Researcher: The binder covers a surface with a greasy helix that carries exposed aromatic side chains, a second helix rich in lysine and arginine, and the loops beside them. The target is menaquinone-dependent protoporphyrinogen IX dehydrogenase from Wohlfahrtiimonas, and the binder is a 64-residue minibinder.
Target sequence: MTALKVLIAYSSRFGHSLKIAETIGNVFTNHHIAVDIYNLEAAVTLPNSMKEYDAVIIIASIRYGKFHKNLHAFIASHKEDLQNCLDVFIPVSLTARKPHKRLLENNHYVNKFLTEVNWQSSKINIMPGALEYPKYNILDRSMIKFIMWMTKGEMDTSKTIDYTDWNQVNLLAQEVYSLLYSKNI
Starting binder: MDIDFSDMTKEELKEYIDDAYENYGPGGAFSALMAIFVEAYKNGNEDDYYDLFDDFAERYFFIQ

Here is the predicted structure of the unmutated complex.
């Protein structure tokens, strides 16, 4: 059995999607799978050809209703390679703190993106991110606080609230590992 | 002249907020959300708009 290799590409403003990427990556490295963690927002080439990866996991945050432009470019440039491997899309958004927004049919911004790039990944898991008041600039913090007041959410701007279900992150990683293992047996 | 948001569909409210953003930027979108919230609060039905407010917060204000 040849060594399996996984690419985890992430897009993150404040590092939350990187934490998800590292958590998933640790599951794979504990199973002796080679992992490359790639920052989509960096102007750096991939460490290896896309054809070398047995799975590609893309963890991307929604920011002002959009994914980063480098995600768009990445999908467009590598669509054929993605169609030929186990590709997993993990959109990260604050609205997904509401469980019904974790369903693809209820998440307009994820659906809009997938339509725009015409991408049908093997697996899609929408995950909630974090409310990170201390990391926001004063204007963003104030506007988000007021919106949270309108919607009866958290208004204490000293707080960070992590909405991510880390058990589900680990279960997803185990699921992808199982799919890789079954394909290579 | 006051706009009666209670007569508007979700799509009409979307267009109203999107027009405010296009004409006046994030401050305009925020003001439109405020106007809709204030009317809903006065009518006692702001709960009916929480998904709308959250969806527009994702579109224009939420950061991940």
What holds the two together?

Modeller: The gains, losses and ties discussed here, like the structures, are computed, not measured. In the starting model, the binder's helix 2 lays Phe30, Met34 and Phe37 along the target's greasy helix, from Met143 to Met150. On helix 3, Asp47, Asp51 and Asp54 pair with the target's Lys152, Lys98 and Arg97, while Glu58 hydrogen-bonds around Ser93 to Thr95. The binder's tail, Phe61 to Gln64, sits among the target's loops. This design is the first template.

Researcher: Take D51H + F62E, one mutation on helix 3 and one in the tail.

Modeller: This mutant is predicted to be strongly harmful, so the template stays. Asp51 pairs with the target's Lys98, and Phe62 packs on Leu94 and Met148. The model finds no reliable placement for the mutant. Probably the lost acid at 51, the charge put into a greasy contact at 62, or both are to blame.

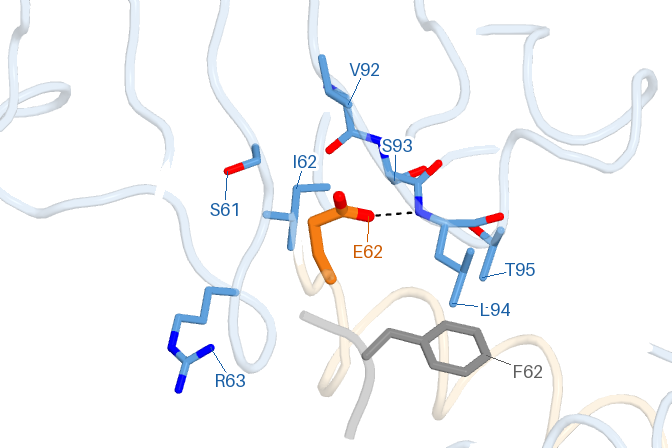
Close-up of F62E beside the target's Ser61, Arg63 and Leu94, with the old side chain gray, the new one orange and the target's residues blue. Here and below, any dashes link polar atoms that lie close in one sampled model; the discussion ignores those that don't recur across predictions.

Researcher: What about D54E + Q64E, on helix 3 and at the last residue?

Modeller: The pair is predicted to be harmful, and the template is unchanged. Asp54 pairs with Arg97 and Lys98, and Gln64 nestles against Ser61, Ser93 and Gly129. No dependable pose emerges for the mutant. Glutamate keeps the charge at 54, so the contacts don't explain the result or say which mutation matters.

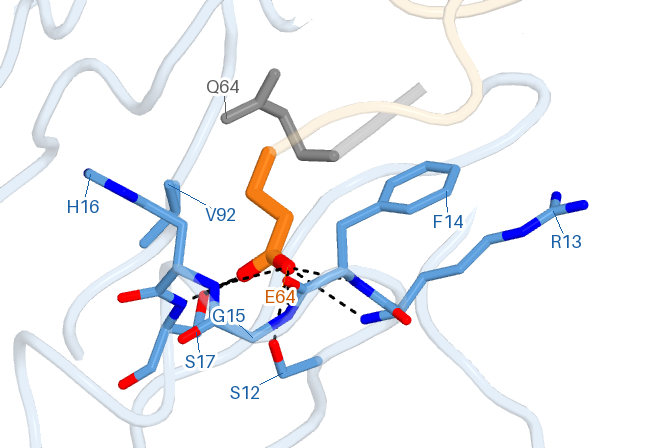
Close-up of Q64E, with the target's Arg13, Phe14, His16 and Val92 among the residues drawn.

Researcher: And F30R + F53R, on helices 2 and 3?

Modeller: That is predicted to be strongly harmful, and the template remains. Phe30 packs on the target's Met143 and Phe146, whereas Phe53 only brushes Thr151. The mutant has no trustworthy pose. A likely reason is that a charged arginine at 30 is a poor match for a greasy patch, though the two mutations aren't separated.

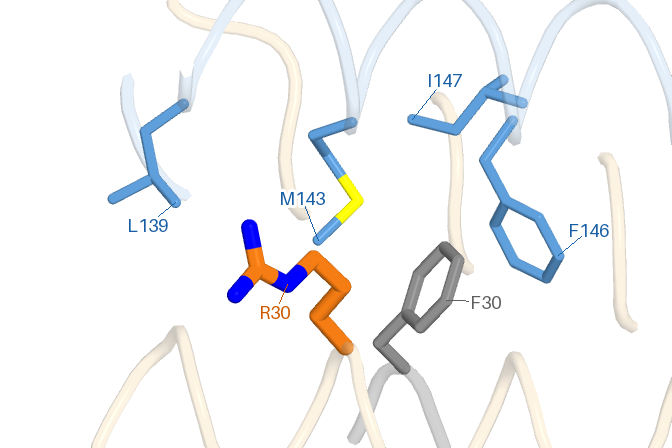
Close-up of F30R, with the target's Leu139, Met143, Phe146 and Ile147.

Researcher: Y50G is a single mutation on helix 3. How does it fare?

Modeller: It is predicted to be harmful, and the template holds. Tyr50 packs on the target's Thr151, and the model can't place the mutant with confidence. Glycine has no side chain to make contact and tends to loosen a helix, which may be the cause.

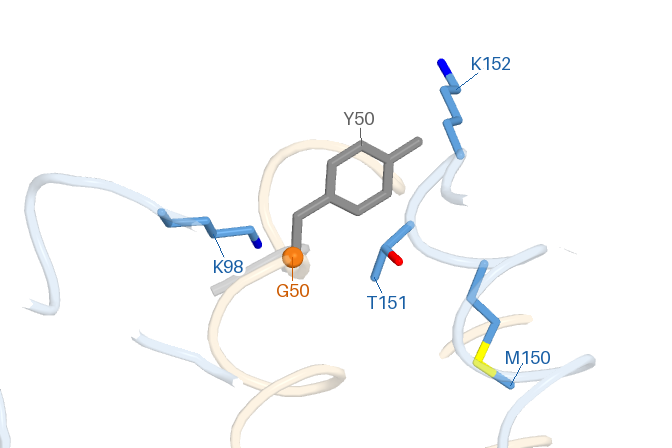
Close-up of Y50G, with the target's Lys98, Met150, Thr151 and Lys152.

Researcher: Now E58F + R59K + F62L, at the end of helix 3 and into the tail.

Modeller: The triple mutant is predicted to be strongly harmful, so nothing is carried forward. Glu58 hydrogen-bonds with Ser93, Leu94 and Thr95, Arg59 packs on Tyr109, and Phe62 packs on Leu94 and Met148. The mutant's pose is unreliable. Phenylalanine can't replace the hydrogen bonds of Glu58's side chain, a plausible reason, but the mutations come together.

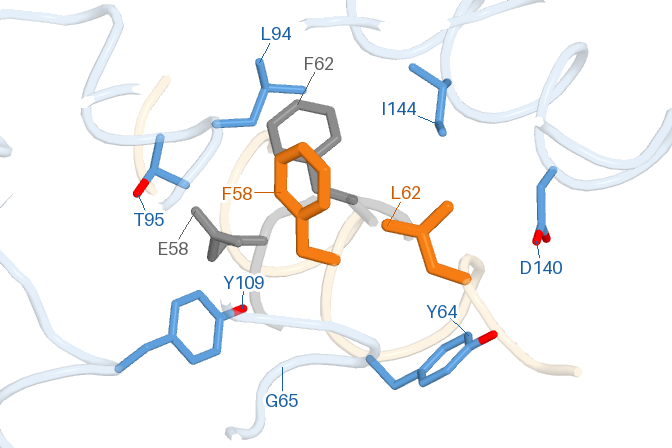
Close-up of E58F and F62L, with the target's Leu94, Thr95, Tyr109 and Ile144 among the residues drawn.

Researcher: What does F61L do, alone in the tail?

Modeller: It is predicted to be helpful, and the mutant becomes the template. Phe61 packs on the target's Met143 and Ile147; Leu61 keeps Met143 and swaps Ile147 for Ile144. Elsewhere, Tyr50 gains a hydrogen bond to Lys98, while Asp47 loses its salt bridge with Lys152. Perhaps this greasy spot suits a smaller, non-aromatic side chain.

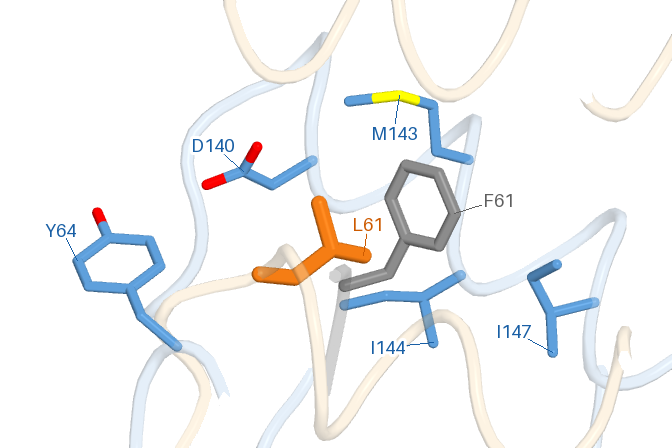
Close-up of F61L, with the target's Met143, Ile144 and Ile147 among the residues drawn.

Researcher: On that template, consider Y50S + R59K + Q64N.

Modeller: The combination is predicted to be helpful and is carried forward. Tyr50 packs on Lys98 and Thr151; Ser50 drops the packing but hydrogen-bonds to Lys98 through both backbone and side chain. Residue 59 trades a backbone hydrogen bond with Gly65 for packing on Tyr109. Asn64's side chain now hydrogen-bonds to the backbone of Ile62 and Leu94, so better polar contacts may be the reason. No single mutation can take the credit.

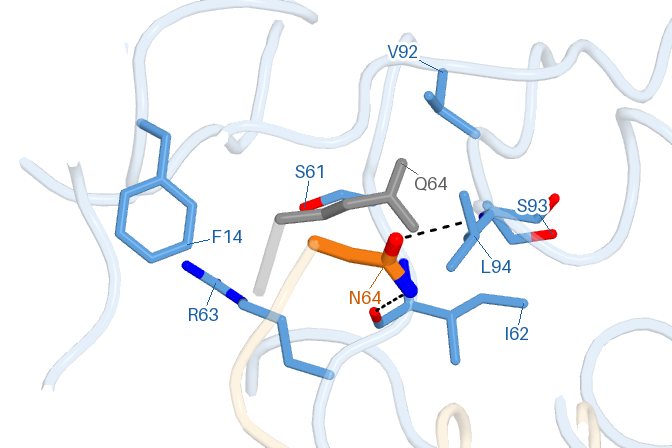
Close-up of Q64N, with the target's Ile62, Ser93 and Leu94 among the residues drawn.

Researcher: Next, S50Q + K59W + N64W, at the same three positions.

Modeller: This is predicted to be strongly harmful, and the template stays. Gln50 swaps Lys98 for the backbone of Met150, and Trp59 hardly meets Tyr109. Trp64 does find partners, including Tyr136, Ile144 and a hydrogen bond to Asp140, but the whole binder shifts. The bulk of two tryptophans may force that move.

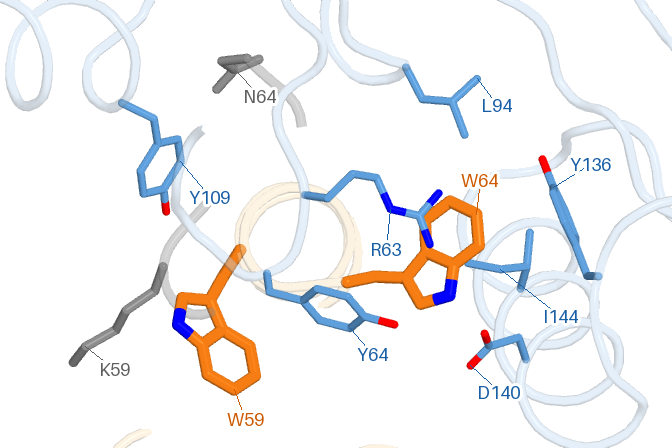
Close-up of N64W and K59W, the old binder laid onto the new pose, with the target's Tyr109, Tyr136 and Asp140 among the residues drawn.

Researcher: How about F56I + L61A + I63M, from helix 3 into the tail?

Modeller: It is predicted to be strongly harmful, and the template is kept. Phe56 packs on the target's Ile147, Leu61 on Met143 and Ile144, and Ile63 on Leu94, Tyr136 and Ile144. The mutant gets no convincing pose. Alanine gives up much of leucine's greasy surface, a possible contributor that this trial can't isolate.

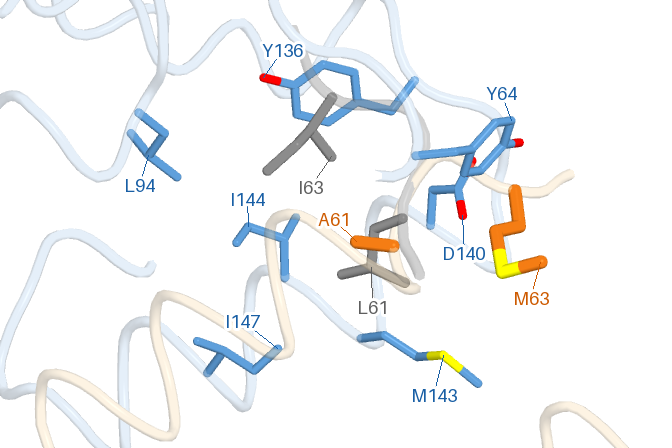
Close-up of I63M and L61A, laid onto the earlier design's pose, with the target's Leu94, Tyr136, Met143 and Ile144 among the residues drawn.

Researcher: Then D47W + D54T + F62D, which touches two acids and one aromatic.

Modeller: The mutant is predicted to be harmful, leaving the template in place. Trp47 packs on Met150, Thr151 and Lys152 but loses the salt bridge with Lys152. Thr54 loses those with Arg97 and Lys98. Asp62 gains salt bridges with Arg13 and Arg63, yet lies close to the target's Asp140, which is also negative. The losses of charge pairing probably outweigh the gain.

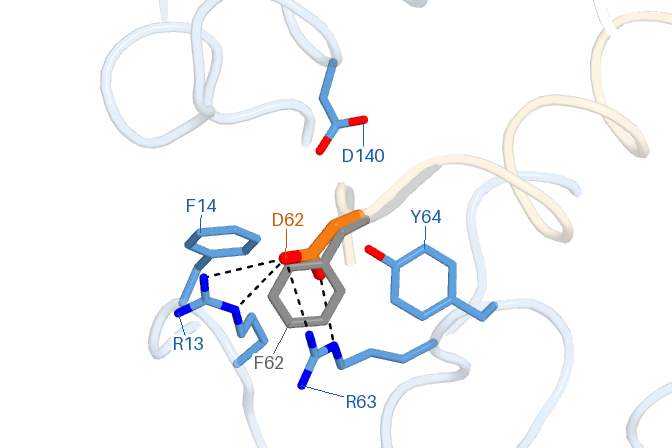
Close-up of F62D, with the target's Arg13, Arg63, Tyr64 and Asp140 among the residues drawn.

Researcher: And M34Y + D55Y + N64L?

Modeller: Together they are predicted to be strongly harmful, so the template stands. Tyr34 packs on Phe146 instead of Met150. Tyr55 gives up a hydrogen bond to Tyr109 and packs on His108. Leu64 loses Asn64's side-chain hydrogen bonds to the backbone of Ile62 and Leu94, and the binder shifts. Lost polar contacts may explain it, but the shift blurs the cause.

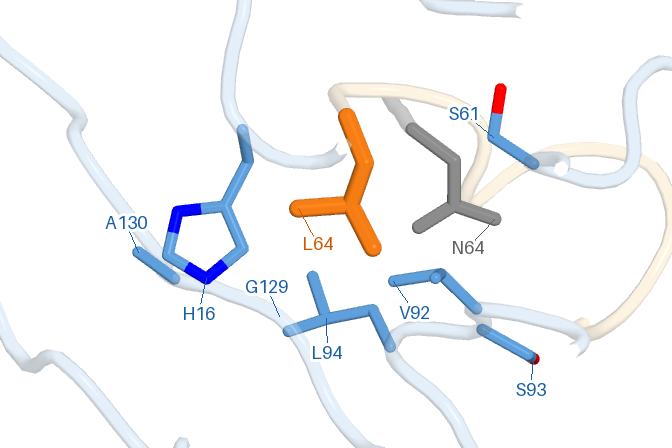
Close-up of N64L, with the target's Ser61, Ser93, Leu94 and Ala130 among the residues drawn.

Researcher: Now V38F + Y41R, two helix 2 positions with no steady contact in the template.

Modeller: The pair is predicted to be helpful and becomes the template. Phe38 and Arg41 both pack on the target's Trp149. The cost is Met34's packing on Met150 and a salt bridge between Glu46 and Lys152. The broad aromatic face of Trp149 likely welcomes both side chains, though their shares are unknown.

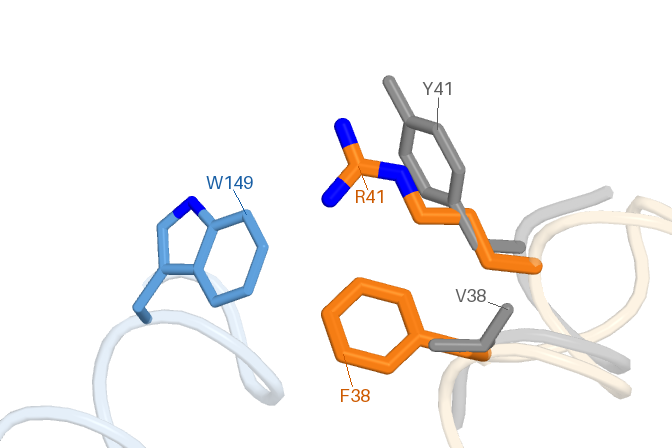
Close-up of V38F and Y41R around the target's Trp149.

Researcher: What of P26I + F37Y + L52F, two on helix 2 and one on helix 3?

Modeller: This mutant is predicted to be helpful, and it is the template from here. Ile26 packs firmly on Met143, which Pro26 only grazes. Tyr37 keeps Phe37's packing on Trp149 and Met150, and residue 52 has no steady contact either way. Phe30 also gains Ile147. Extra greasy contact is a fair guess at the reason, with the credit shared.

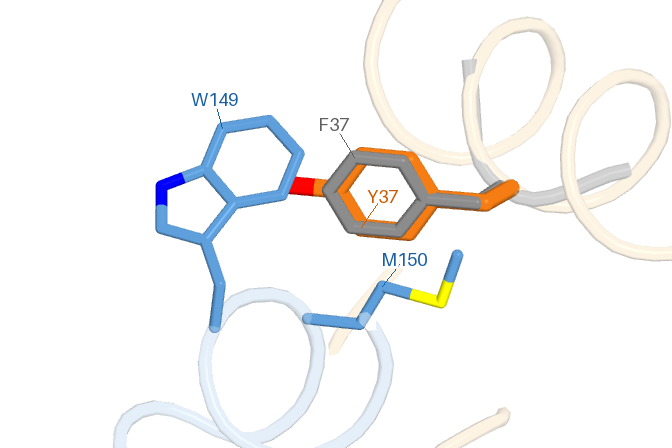
Close-up of F37Y, with the target's Trp149 and Met150.

Researcher: Try N23K + G27V + N43K, which adds two positive charges and a small greasy side chain.

Modeller: It is predicted to be harmless, neither better nor worse, and the template is retained. Neither lysine makes a steady contact, and Val27 merely skims Met143. Having so little to do with the target would fit the flat result.

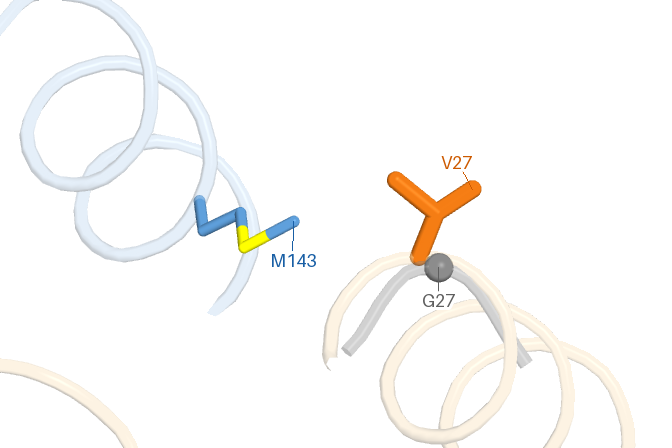
Close-up of G27V beside the target's Met143.

Researcher: And S31M + A32N + I63S?

Modeller: This one is also predicted to be harmless, and the template doesn't change. Positions 31 and 32 stay clear of the target. Ser63 gives up Leu94, Tyr136 and Ile144, but hydrogen-bonds to Arg13 and packs on Tyr64, while Phe62 turns back to Leu94. The polar gains may offset the greasy losses.

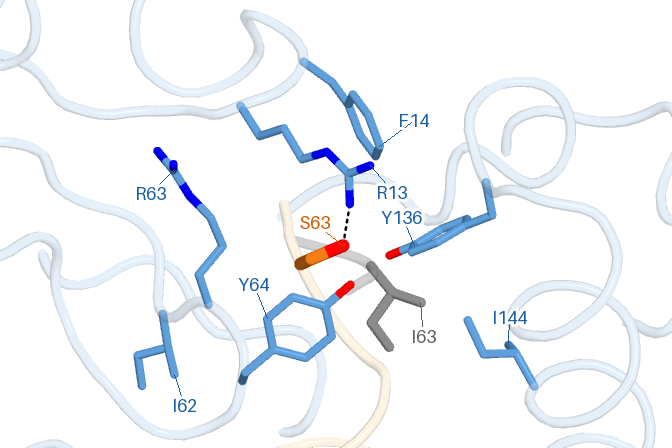
Close-up of I63S, with the target's Arg13, Tyr64, Tyr136 and Ile144 among the residues drawn.

Researcher: Which design stands best overall?

Modeller: The template from P26I + F37Y + L52F, which also carries F61L, Y50S + R59K + Q64N and V38F + Y41R. It is predicted to be far better than the start, with a confident modelled interface. Whether it really binds is unknown.
Best design: MDIDFSDMTKEELKEYIDDAYENYGIGGAFSALMAIYFEARKNGNEDDYSDFFDDFAEKYLFIN

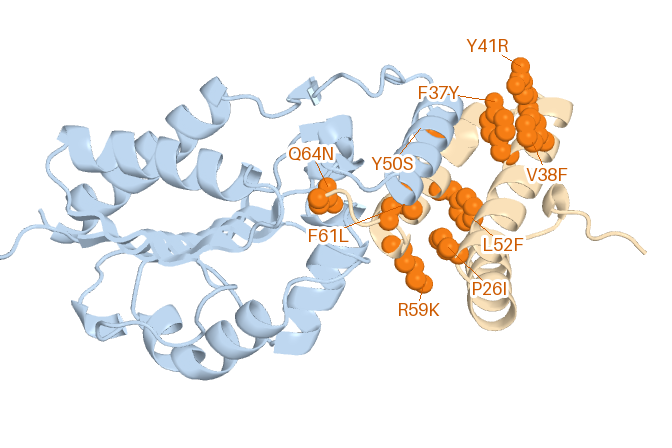
The whole final complex, target pale blue and binder pale orange, with the side chains that differ from the start as orange spheres.

Researcher: So what does this target want from a binder?

Modeller: The predictions favor a greasy, partly aromatic helix 2: Ile26, Phe30, Leu33, Tyr37 and Phe38 along Met143 to Met150, with Arg41 also on Trp149. Arginine at 30 is best avoided, with some doubt because it was paired.

Helix 3 should keep its acids. Asp47, Asp51 and Asp54 face Lys152, Lys98 and Arg97, and every mutant that replaces one is predicted to be harmful, even with glutamate at 54, though always in company. Glu58 likewise looks worth keeping. At 50, glycine alone is harmful, while serine does well within a helpful trio.

In the tail, leucine at 61 has the clearest support, since it is tested alone. Phe62 seems best left, as glutamate, leucine and aspartate all appear in harmful mutants. Ile63 tolerates serine in a neutral one. Asn64 suits the polar loop edge, whereas glutamate, tryptophan and leucine there all come with predicted losses, none of them isolated.